Mutating an antibody Fv against deacetoxycephalosporin C synthase

A loop tyrosine, set just after a proline and a histidine, marks this site on the Fe2OG dioxygenase domain of deacetoxycephalosporin C synthase from Amycolatopsis lactamdurans. Binding was never measured, and every structure and effect described here comes from prediction.

Target sequence: DCEPLLRLRYFPEVPEDRVAEEQPLRMAPHYDLSIVTLIHQTPCANGFVSLQVEVDGSYVDIPAQPGAVLVFCGAVATLVADGAIKAPKHHVAAPGADKRVGSSRTSSVFFLRP

Starting antibody: VH: EVQLVESGGGLVQPGGSLRLSCAASGFTLRYYKMHWVRQAPGKGLEWVGWIDVNDGDTDYADSVKGRFTISADTSKNTAYLQMNSLRAEDTAVYYCAREYFGLDYWGQGTLVTVSS VL: DIQMTQSPSSLSASVGDRVTITCRASQDNPFDFAWYQQKPGKAPKLLIYSDDKLQSGVPSRFSGSGSGTDFTLTISSLQPEDFATYYCQQDYLYRYTFGQGTKVEIK

A model of the two together, with the target as the first chain:
């Protein structure tokens, strides 16, 4: 029925040579192919927020909160709900030069899959 | 300035193999899905497949599954399309494209001709 | 996989005309829809993403609309540089399908 997947991800401090990229990303926009996705993330030491979710064509920060687990709906939930529940697009952004130092972060991502 | 440059196209006999390259500049390939899309002469666009370069996941159109393999070399910032068991109907211009919102950057394509 | 039926297959119109191209998906698509322009001998160019969002650098005379099974690209006032073939494209669980294309010819 369900096939859970846990991924542990480390995002190191952004190297200086990536700061000049036109669209600096650590992970490109996507929706998840899960039923639901649970995310626990550590904050960047410098306060930069990498995880963002798309709302009406714009990205909104999802900052790390101590003790909080973020819940995303996946594409399977969208299909079961006949489109009434959207799988939000999200990405992991990379900071510019002023926030490069101290930008490392980690996340633990649990995918509940069918 | 994002750029994608395909290479490796040419004339090949049916049953043969060919490897296409897609060299990327202006962005880091690792963080994107990269697509191959082909267009037979005088025909429309046909999605071939993609690779999520970060985790290595791939998916393919049914017409090429089992014959084509998409891969990437992050140290060269380059994606590849390995085409095996080529058929005449595989004759097309092959484009690589980056996925952001939609396929926002495309190469200019490389022609593959499968003919005796 | 979802099939895309694009109509018309070709059309002729005058500069200044309003042009409408439609795509119909074989089943309801709650995910993303996009439109591309391709001029002869060139790679496709993204016009519209996420159903109705205009790609950067694309003139505002282009607009997208629709949902579910029926999607429309509109050119509000056709210009000579809009002579091209237009393709719709849908994303259903990361499986991608293009419509057959609509060729727009300027009278």
């Amino acid at each position: 029925d369900c096939e859970p997947l846990l991924r542990l991800r480390y995002f190191p401090e952004v190297p200086e040579d990536r700061v000049a990229e036109e669209q600096p990303l650590r992970m490109a926009p996507h929706y998840d192919l899960s039923i639901v996705t649970l995310i626990h993330q550590t904050p960047c030491a410098n306060g930069f927020v990498s995880l963002q979710v798309e709302v009406d064509g714009s990205y909104v920060d999802i900052p790390a909160q101590p003790g909080a687990v973020l819940v995303f709906c996946g594409a399977v939930a969208t299909l079961v709900a006949d489109g009434a529940i959207k799988a939000p697009k999200h990405h992991v952004a990379a900071p510019g030069a002023d926030k490069r130092v101290g930008s490392s972060r980690t996340s633990s991502v649990f995918f509940l899959r069918p | 300035e994002v750029q994608l440059v395909e290479s490796g196209g040419g004339l090949v006999q049916p049953g043969g193999s060919l490897r296409l390259s897609c060299a990327a500049s202006g962005f880091t390939l690792r963080y994107y899905k990269m697509h191959w899309v082909r267009q037979a002469p005088g025909k429309g666009l046909e999605w071939v497949g993609w690779i999520d370069v970060n985790d290595g996941d791939t998916d393919y159109a049914d017409s090429v599954k089992g014959r084509f393999t998409i891969s990437a070399d992050t140290s060269k910032n380059t994606a590849y399309l390995q085409m095996n068991s080529l058929r005449a109907e595989d004759t097309a211009v092959y484009y690589c494209a980056r996925e952001y919102f939609g396929l926002d950057y495309w190469g200019q394509g490389t022609l593959v001709t499968v003919s005796s | 996989d979802i099939q895309m039926t694009q109509s018309p297959s070709s059309l002729s119109a005058s500069v200044g005309d309003r042009v409408t191209i439609t795509c119909r998906a074989s089943q309801d698509n709650p995910f993303d829809f996009a439109w591309y322009q391709q001029k002869p001998g060139k790679a496709p160019k993204l016009l519209i993403y996420s159903d109705d969002k205009l790609q950067s650098g694309v003139p505002s005379r282009f607009s997208g609309s629709g949902s579910g099974t029926d999607f429309t690209l509109t050119i509000s006032s056709l210009q000579p540089e809009d002579f091209a073939t237009y393709y719709c494209q849908q994303d259903y669980l990361y499986r991608y399908t293009f419509g057959q294309g609509t060729k727009v010819e300027i009278k």

Residues are numbered sequentially along each chain. In the starting model, light-chain F31, D91 and Y94 gather around that tyrosine, target Y31, while light-chain D32 forms a salt bridge with target K89. The heavy chain's CDR-H1 and CDR-H3 lie along the target stretch from R18 to P29. Each mutant is built on and compared with the current lead, initially this starting antibody.

1. What happens with heavy-chain Y100T+D104T and light-chain P30Q together? Predicted binding is reduced. In CDR-H3, Y100 lay against target Q23, L25 and P29, and D104 only grazed Q23. In CDR-L1, P30 rested on target T78 and hydrogen-bonded to K86 through its backbone. The mutant cannot be placed reliably. Losing a broad ring or a rigid proline could be responsible, but the effects cannot be separated.

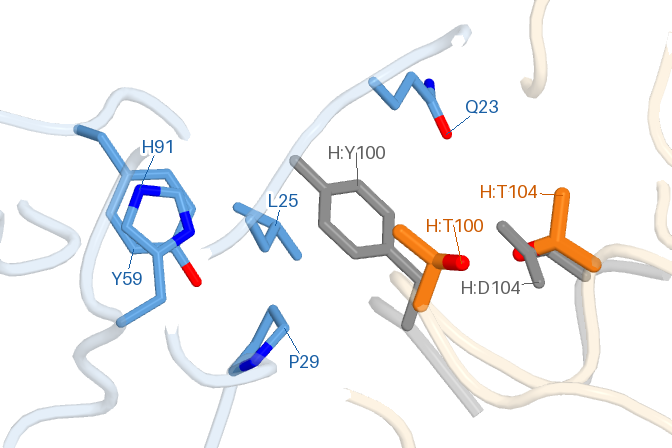
Heavy-chain Y100T+D104T near target Q23, L25 and P29, with old side chains gray, new ones orange and target residues blue. The close-ups each come from a single predicted structure, whose polar contacts are dashed; the discussion ignores those that don't recur across predictions.

2. How does heavy-chain F27L+R98S fare alongside light-chain D91Y? It comes out behind in the prediction, with no dependable binding geometry. F27 hardly reached target E21, but R98 hydrogen-bonded to target Q23 and D91 to target Y31. Serine may be too short for the first bond and tyrosine too bulky for the second, though neither is tested alone.

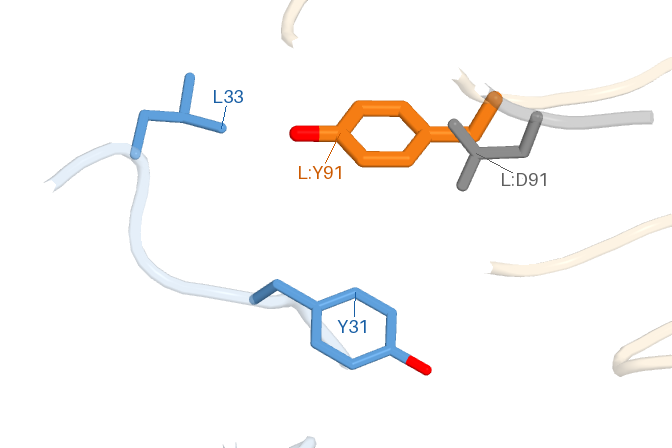
Light-chain D91Y beside target Y31 and L33.

3. What does heavy-chain F27Y do? It is predicted to be neutral. Both rings merely brush target E21, so the added hydroxyl appears to have little to do in this part of CDR-H1. Elsewhere, heavy-chain D55 gains a salt bridge with target R9, without a net benefit. The current lead keeps F27.

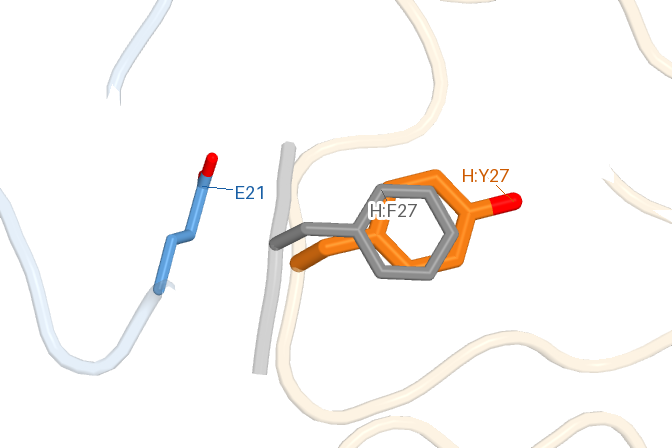
Heavy-chain F27Y next to target E21.

4. And the neighboring heavy-chain G26T? Predicted binding is essentially unchanged. Glycine has only a glancing contact with target E22, and threonine makes no consistent contact, so there seems to be little at stake in this arrangement of the loop. The mutation is not kept.

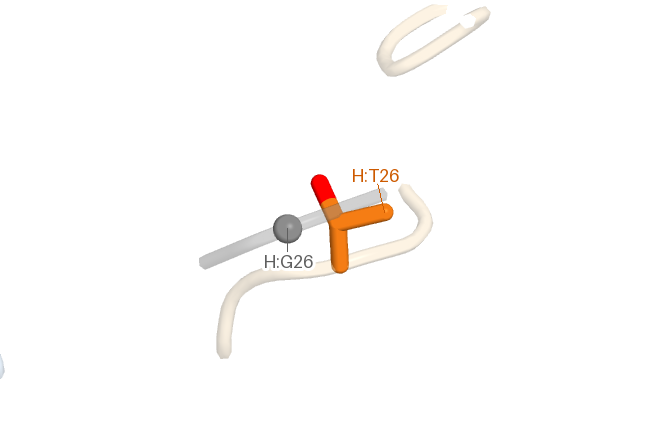
Heavy-chain G26T, with no target residue close enough to be drawn.

5. What is the effect of heavy-chain Y32P? It is predicted to be damaging. This CDR-H1 tyrosine hydrogen-bonded to the backbone of target Q23 and leaned on L25 and A28. With proline, the prediction finds no convincing complex. Proline has neither the reach nor a hydrogen-bond donor, and it may also distort the loop.

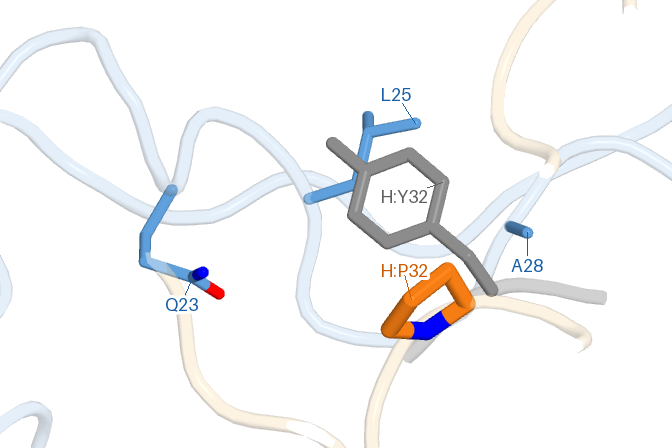
Heavy-chain Y32P facing target Q23, L25 and A28.

6. How does light-chain L93Y compare? It is predicted to be tolerated, about level with the current lead. Leucine in CDR-L3 sits against target L33 and L79. Tyrosine keeps both, reaches target A75 and adds a hydrogen bond from its backbone to target Y31. This hydrophobic patch seems to accept either side chain, but the extra contacts bring no clear gain and leucine stays.

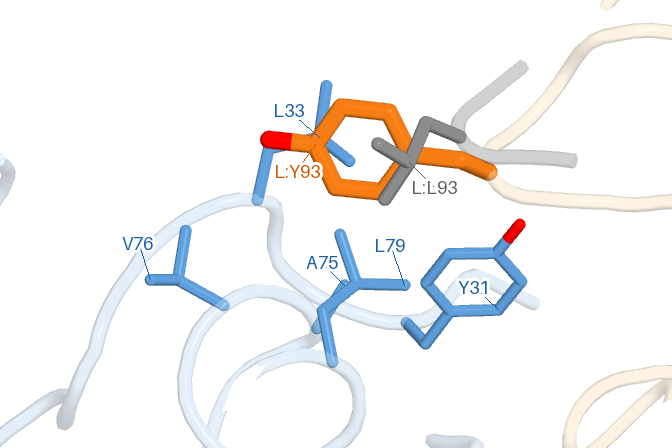
Light-chain L93Y among target Y31, L33, A75 and L79.

7. What follows from light-chain Y94N? Predicted binding is weaker. Y94, also in CDR-L3, covered target Y31 and L33 and made two hydrogen bonds to Y31, one from its own backbone and one to the target's backbone. The asparagine mutant has no trustworthy placement. A small amide can hydrogen-bond, but probably cannot replace the ring's reach and surface.

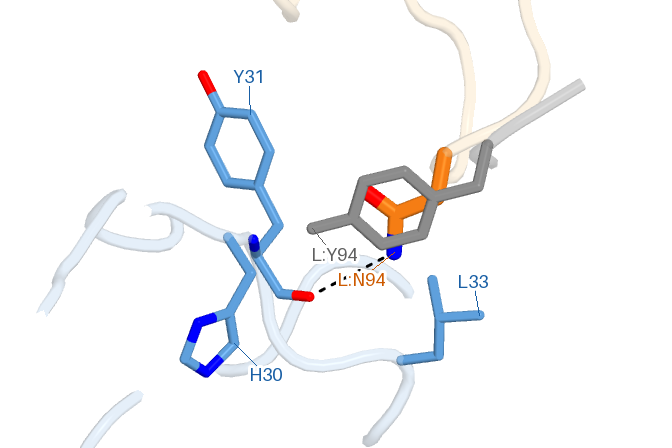
Light-chain Y94N near target H30, Y31 and L33.

8. What about light-chain Y94L at the same position? This mutation is predicted to be deleterious, and the complex is again uncertain. Leucine offers a nonpolar surface for target Y31 and L33, but lacks the flat ring and the hydroxyl. Hydrophobicity alone appears insufficient here.

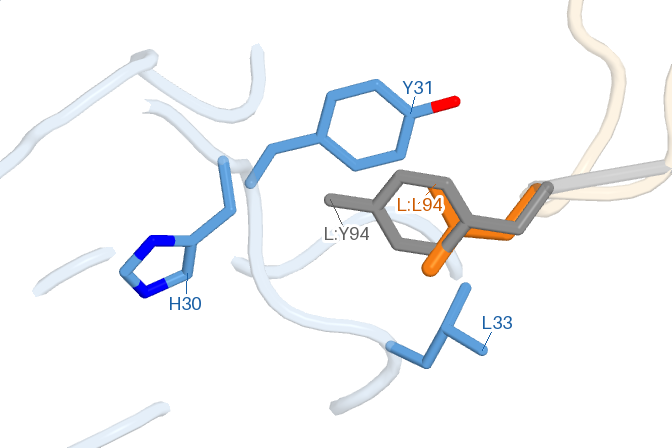
Light-chain Y94L near target H30, Y31 and L33.

9. How does heavy-chain E99M turn out? Predicted binding is improved, and the mutant becomes the current lead. The CDR-H3 glutamate had no persistent target contact, and methionine only skims target A28, while heavy-chain Y100 loses its packing against Q23. These contacts do not explain the gain. Removing a charge near the interface, or better packing within the antibody, might.

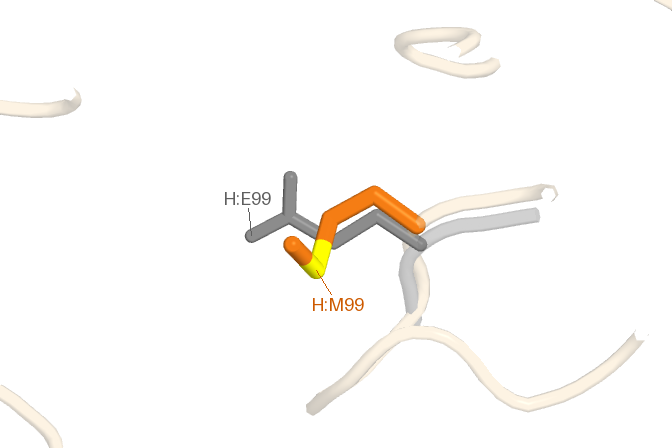
Heavy-chain E99M, with no target residue near enough to appear.

10. Where does heavy-chain Y31F+Y100H with light-chain Y94D stand? It comes out far behind in the prediction, with no reliable structure for the complex. Heavy-chain Y31 lay across target R18, L25 and R26 and shared a backbone hydrogen bond with A28, while Y100 covered target L25 and P29. Light-chain Y94 held target Y31 and L33. Aspartate at 94 is a plausible suspect, given the asparagine and leucine results, but all three mutations may contribute.

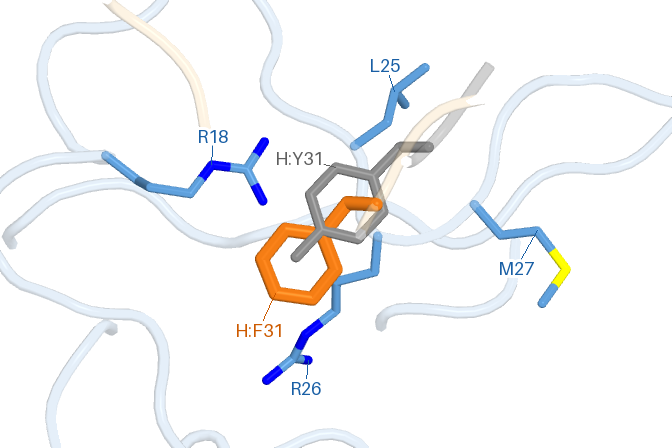
Heavy-chain Y31F against target R18, L25, R26 and M27.

11. What comes of heavy-chain Y32F with light-chain F31Y+S50R? Predicted binding is much weaker, and the antibody's position becomes uncertain. In the current lead, Y32 contacts target L25 and A28, F31 nestles among target Y31, A75, T78 and L79, and S50 hydrogen-bonds to target K89. A hydroxyl might fit poorly in the largely nonpolar niche of F31, and arginine might repel K89. Neither idea is tested separately.

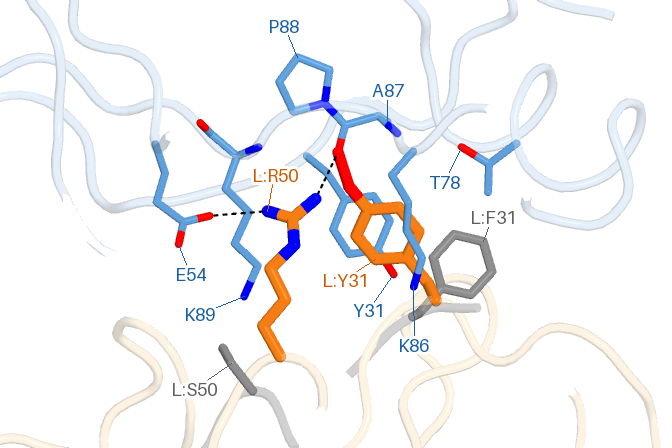
Light-chain F31Y+S50R with target Y31, E54, T78 and K89.

12. What does heavy-chain Y32R do? It is predicted to be strongly advantageous, and becomes the current lead. Tyrosine lay on target L25 and A28. Arginine keeps L25 and hydrogen-bonds to both the side chain and the backbone of target Q23.

The surroundings shift too. Target E22 gains packing from heavy-chain V2, a backbone hydrogen bond with heavy-chain G26 and a salt bridge with heavy-chain R98. Heavy-chain D55 releases target R7, heavy-chain F101 leaves P29, and light-chain L93 leaves L33. A long, positive hydrogen-bond donor probably suits this acidic loop and helps seat it against the heavy chain.

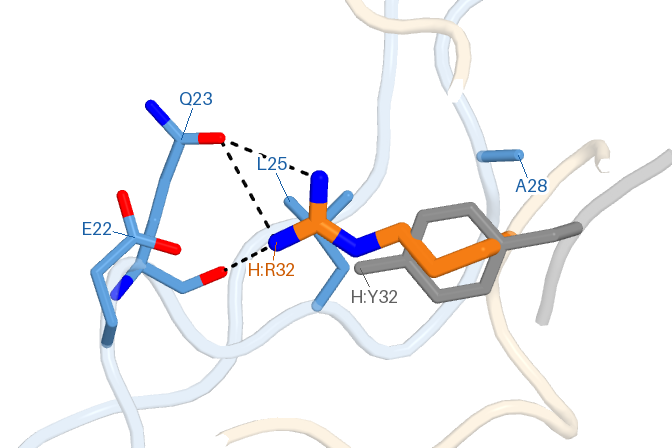
Heavy-chain Y32R beside target E22, Q23, L25 and A28.

13. How does heavy-chain Y31P perform next to that arginine? Predicted binding is reduced. Proline preserves the backbone hydrogen bond with target A28 and the packing on L25 and R26, but trades R18 for M27. Heavy-chain F101 picks up target K89, while heavy-chain Y100 loses target Y59 and H91 and light-chain Y49 loses its bond to G57. The tyrosine's longer reach may help position the wider interface.

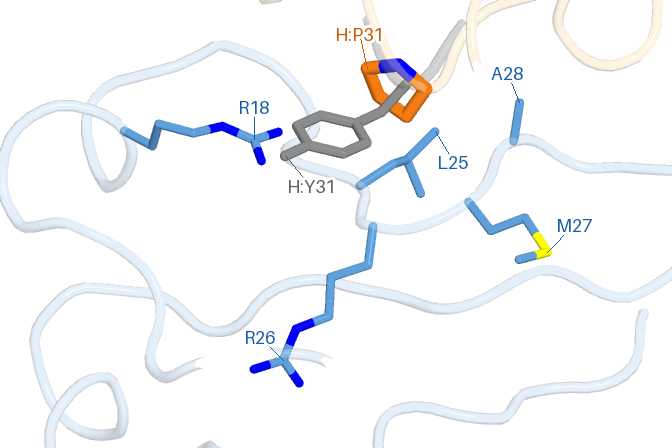
Heavy-chain Y31P with target R18, L25, R26, M27 and A28.

14. What is the result of light-chain Y94W? It comes out behind in the prediction. Tryptophan retains both hydrogen bonds to target Y31 and the packing on Y31 and L33, and adds H30. Heavy-chain D55 also pairs with target R9, and light-chain L93 regains L33. The contacts do not account for the decline. Perhaps the larger ring fits less comfortably, although it keeps a defined complex where the smaller replacements did not.

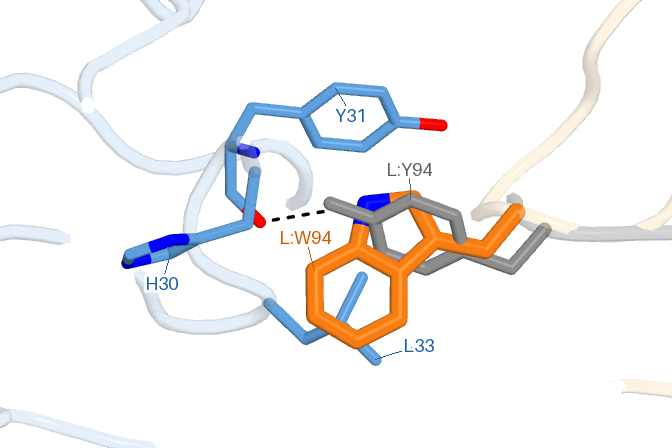
Light-chain Y94W against target H30, Y31 and L33.

15. What difference does light-chain Y49S make? It is predicted to be neutral. This framework tyrosine rests on target G57 and hydrogen-bonds to its backbone, whereas serine makes no lasting contact. The interaction therefore seems dispensable, though with nothing gained the current lead keeps Y49.

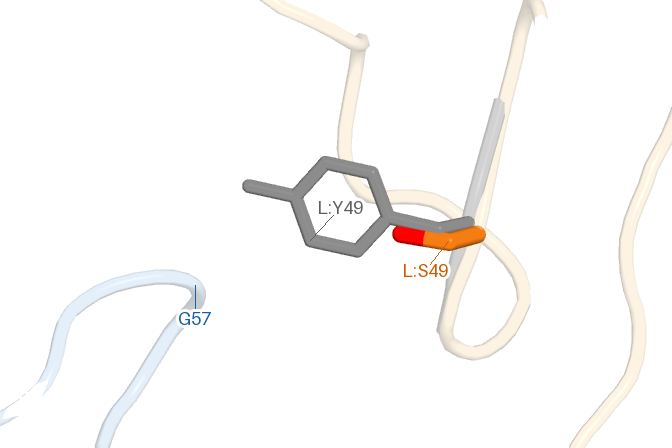
Light-chain Y49S near target G57.

16. How does heavy-chain R32Y+K33W+F101R fare? The combination is predicted to be deleterious. The restored tyrosine bonds to the backbone of target Q23 and touches L25 and A28, but loses the bond to the Q23 side chain. K33 grazed target A28, P29 and H30, and W33 has no regular contact. F101 covered target E54, G57 and Y59, whereas arginine scarcely reaches Y59.

Heavy-chain V2, G26 and R98 all let go of target E22. R98 returns to Q23, and heavy-chain D55 pairs with target R7 and R9. This largely reverses the changes seen with Y32R, which suggests the reversion matters, though losing the F101 ring may cost something too.

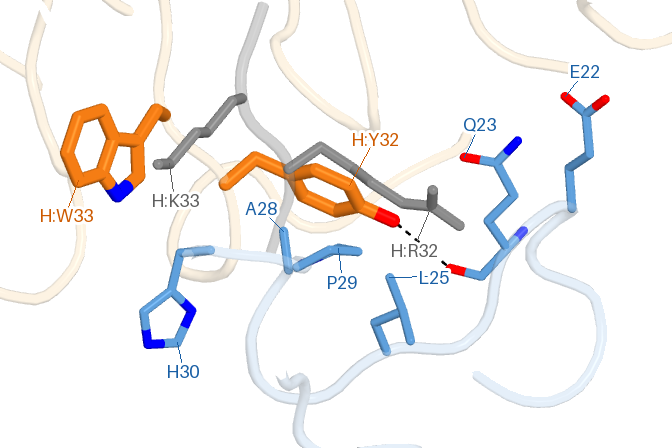
Heavy-chain R32Y+K33W along target E22, Q23, L25, A28, P29 and H30.

17. What happens with light-chain S50L? Predicted binding is about the same. The CDR-L2 serine hydrogen-bonds to target K89, while leucine lies against target E54 instead. One modest contact seems to offset the other, and serine is retained.

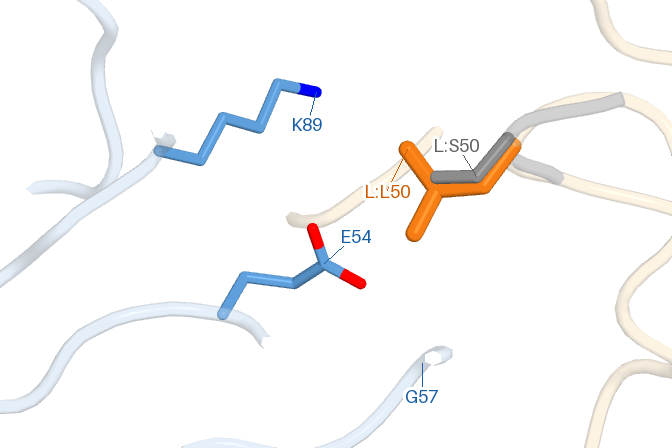
Light-chain S50L among target E54, G57 and K89.

18. What about heavy-chain K33W with light-chain K53N+D91E? Predicted binding is stronger, and all three mutations are carried forward. W33, like the lysine, only brushes target A28, P29 and H30. In CDR-L2, N53 keeps the contact with target G57 but gives up D56. E91 preserves the aspartate's hydrogen bond and packing with target Y31. Heavy-chain F101 gains target S58, and heavy-chain R32 loses its bond to the Q23 side chain. Such small shifts offer no clear explanation, and no single mutation can take the credit.

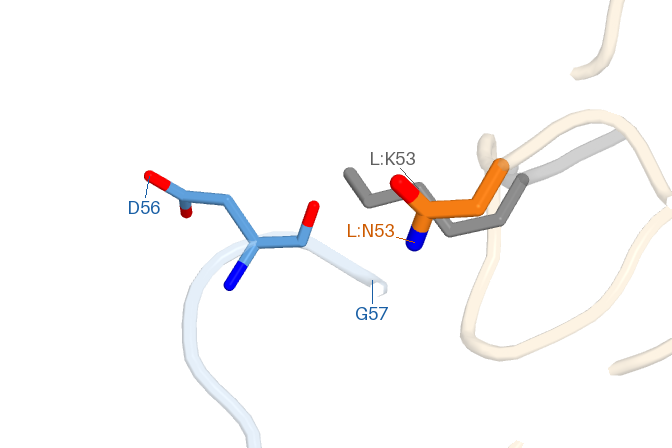
Light-chain K53N beside target D56 and G57.

This last mutant is the best design overall, carrying heavy-chain Y32R+K33W+E99M and light-chain K53N+D91E. Its interface is modelled with confidence, and its predicted binding is far stronger than the starting antibody's.

Final antibody: VH: EVQLVESGGGLVQPGGSLRLSCAASGFTLRYRWMHWVRQAPGKGLEWVGWIDVNDGDTDYADSVKGRFTISADTSKNTAYLQMNSLRAEDTAVYYCARMYFGLDYWGQGTLVTVSS VL: DIQMTQSPSSLSASVGDRVTITCRASQDNPFDFAWYQQKPGKAPKLLIYSDDNLQSGVPSRFSGSGSGTDFTLTISSLQPEDFATYYCQQEYLYRYTFGQGTKVEIK

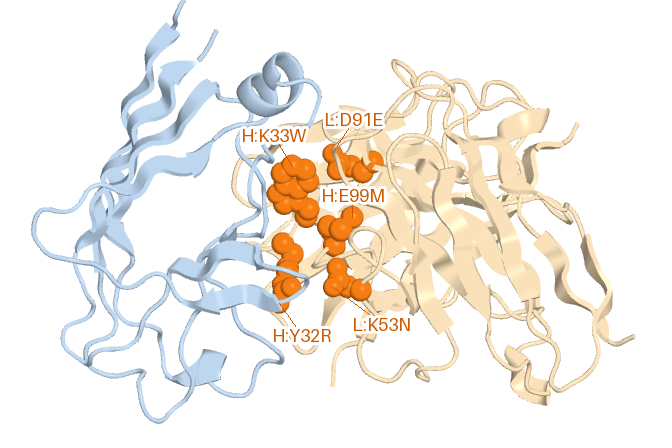
The whole final complex, with the target pale blue, the antibody pale orange and the side chains that differ from the start as orange spheres.

What does this target want from a binder? Along the target's E21 to L25 loop, the predictions favor long, positive hydrogen-bond donors: heavy-chain R32 reaching Q23 and R98 pairing with E22, supported by heavy-chain G26 and T28. They favor tyrosine at heavy-chain 31, across target R18, L25 and R26, and methionine over glutamate at heavy-chain 99. Aromatic heavy-chain Y100 and F101 cover the surface around target Y59, although neither was mutated alone.

Around target Y31, the predictions favor tyrosine at light-chain 94. The best model also has phenylalanine at light-chain 31, an acidic side chain at 91 and a hydrophobic one at 93, with light-chain D32 pairing with target K89. Heavy-chain 27 and light-chain 49, 50 and 93 allow some variation.

The predictions argue against proline at heavy-chain 31 or 32, and against asparagine, leucine or tryptophan at light-chain 94. Extra contacts are not enough in themselves, since several mutants gain them with no improvement in predicted binding.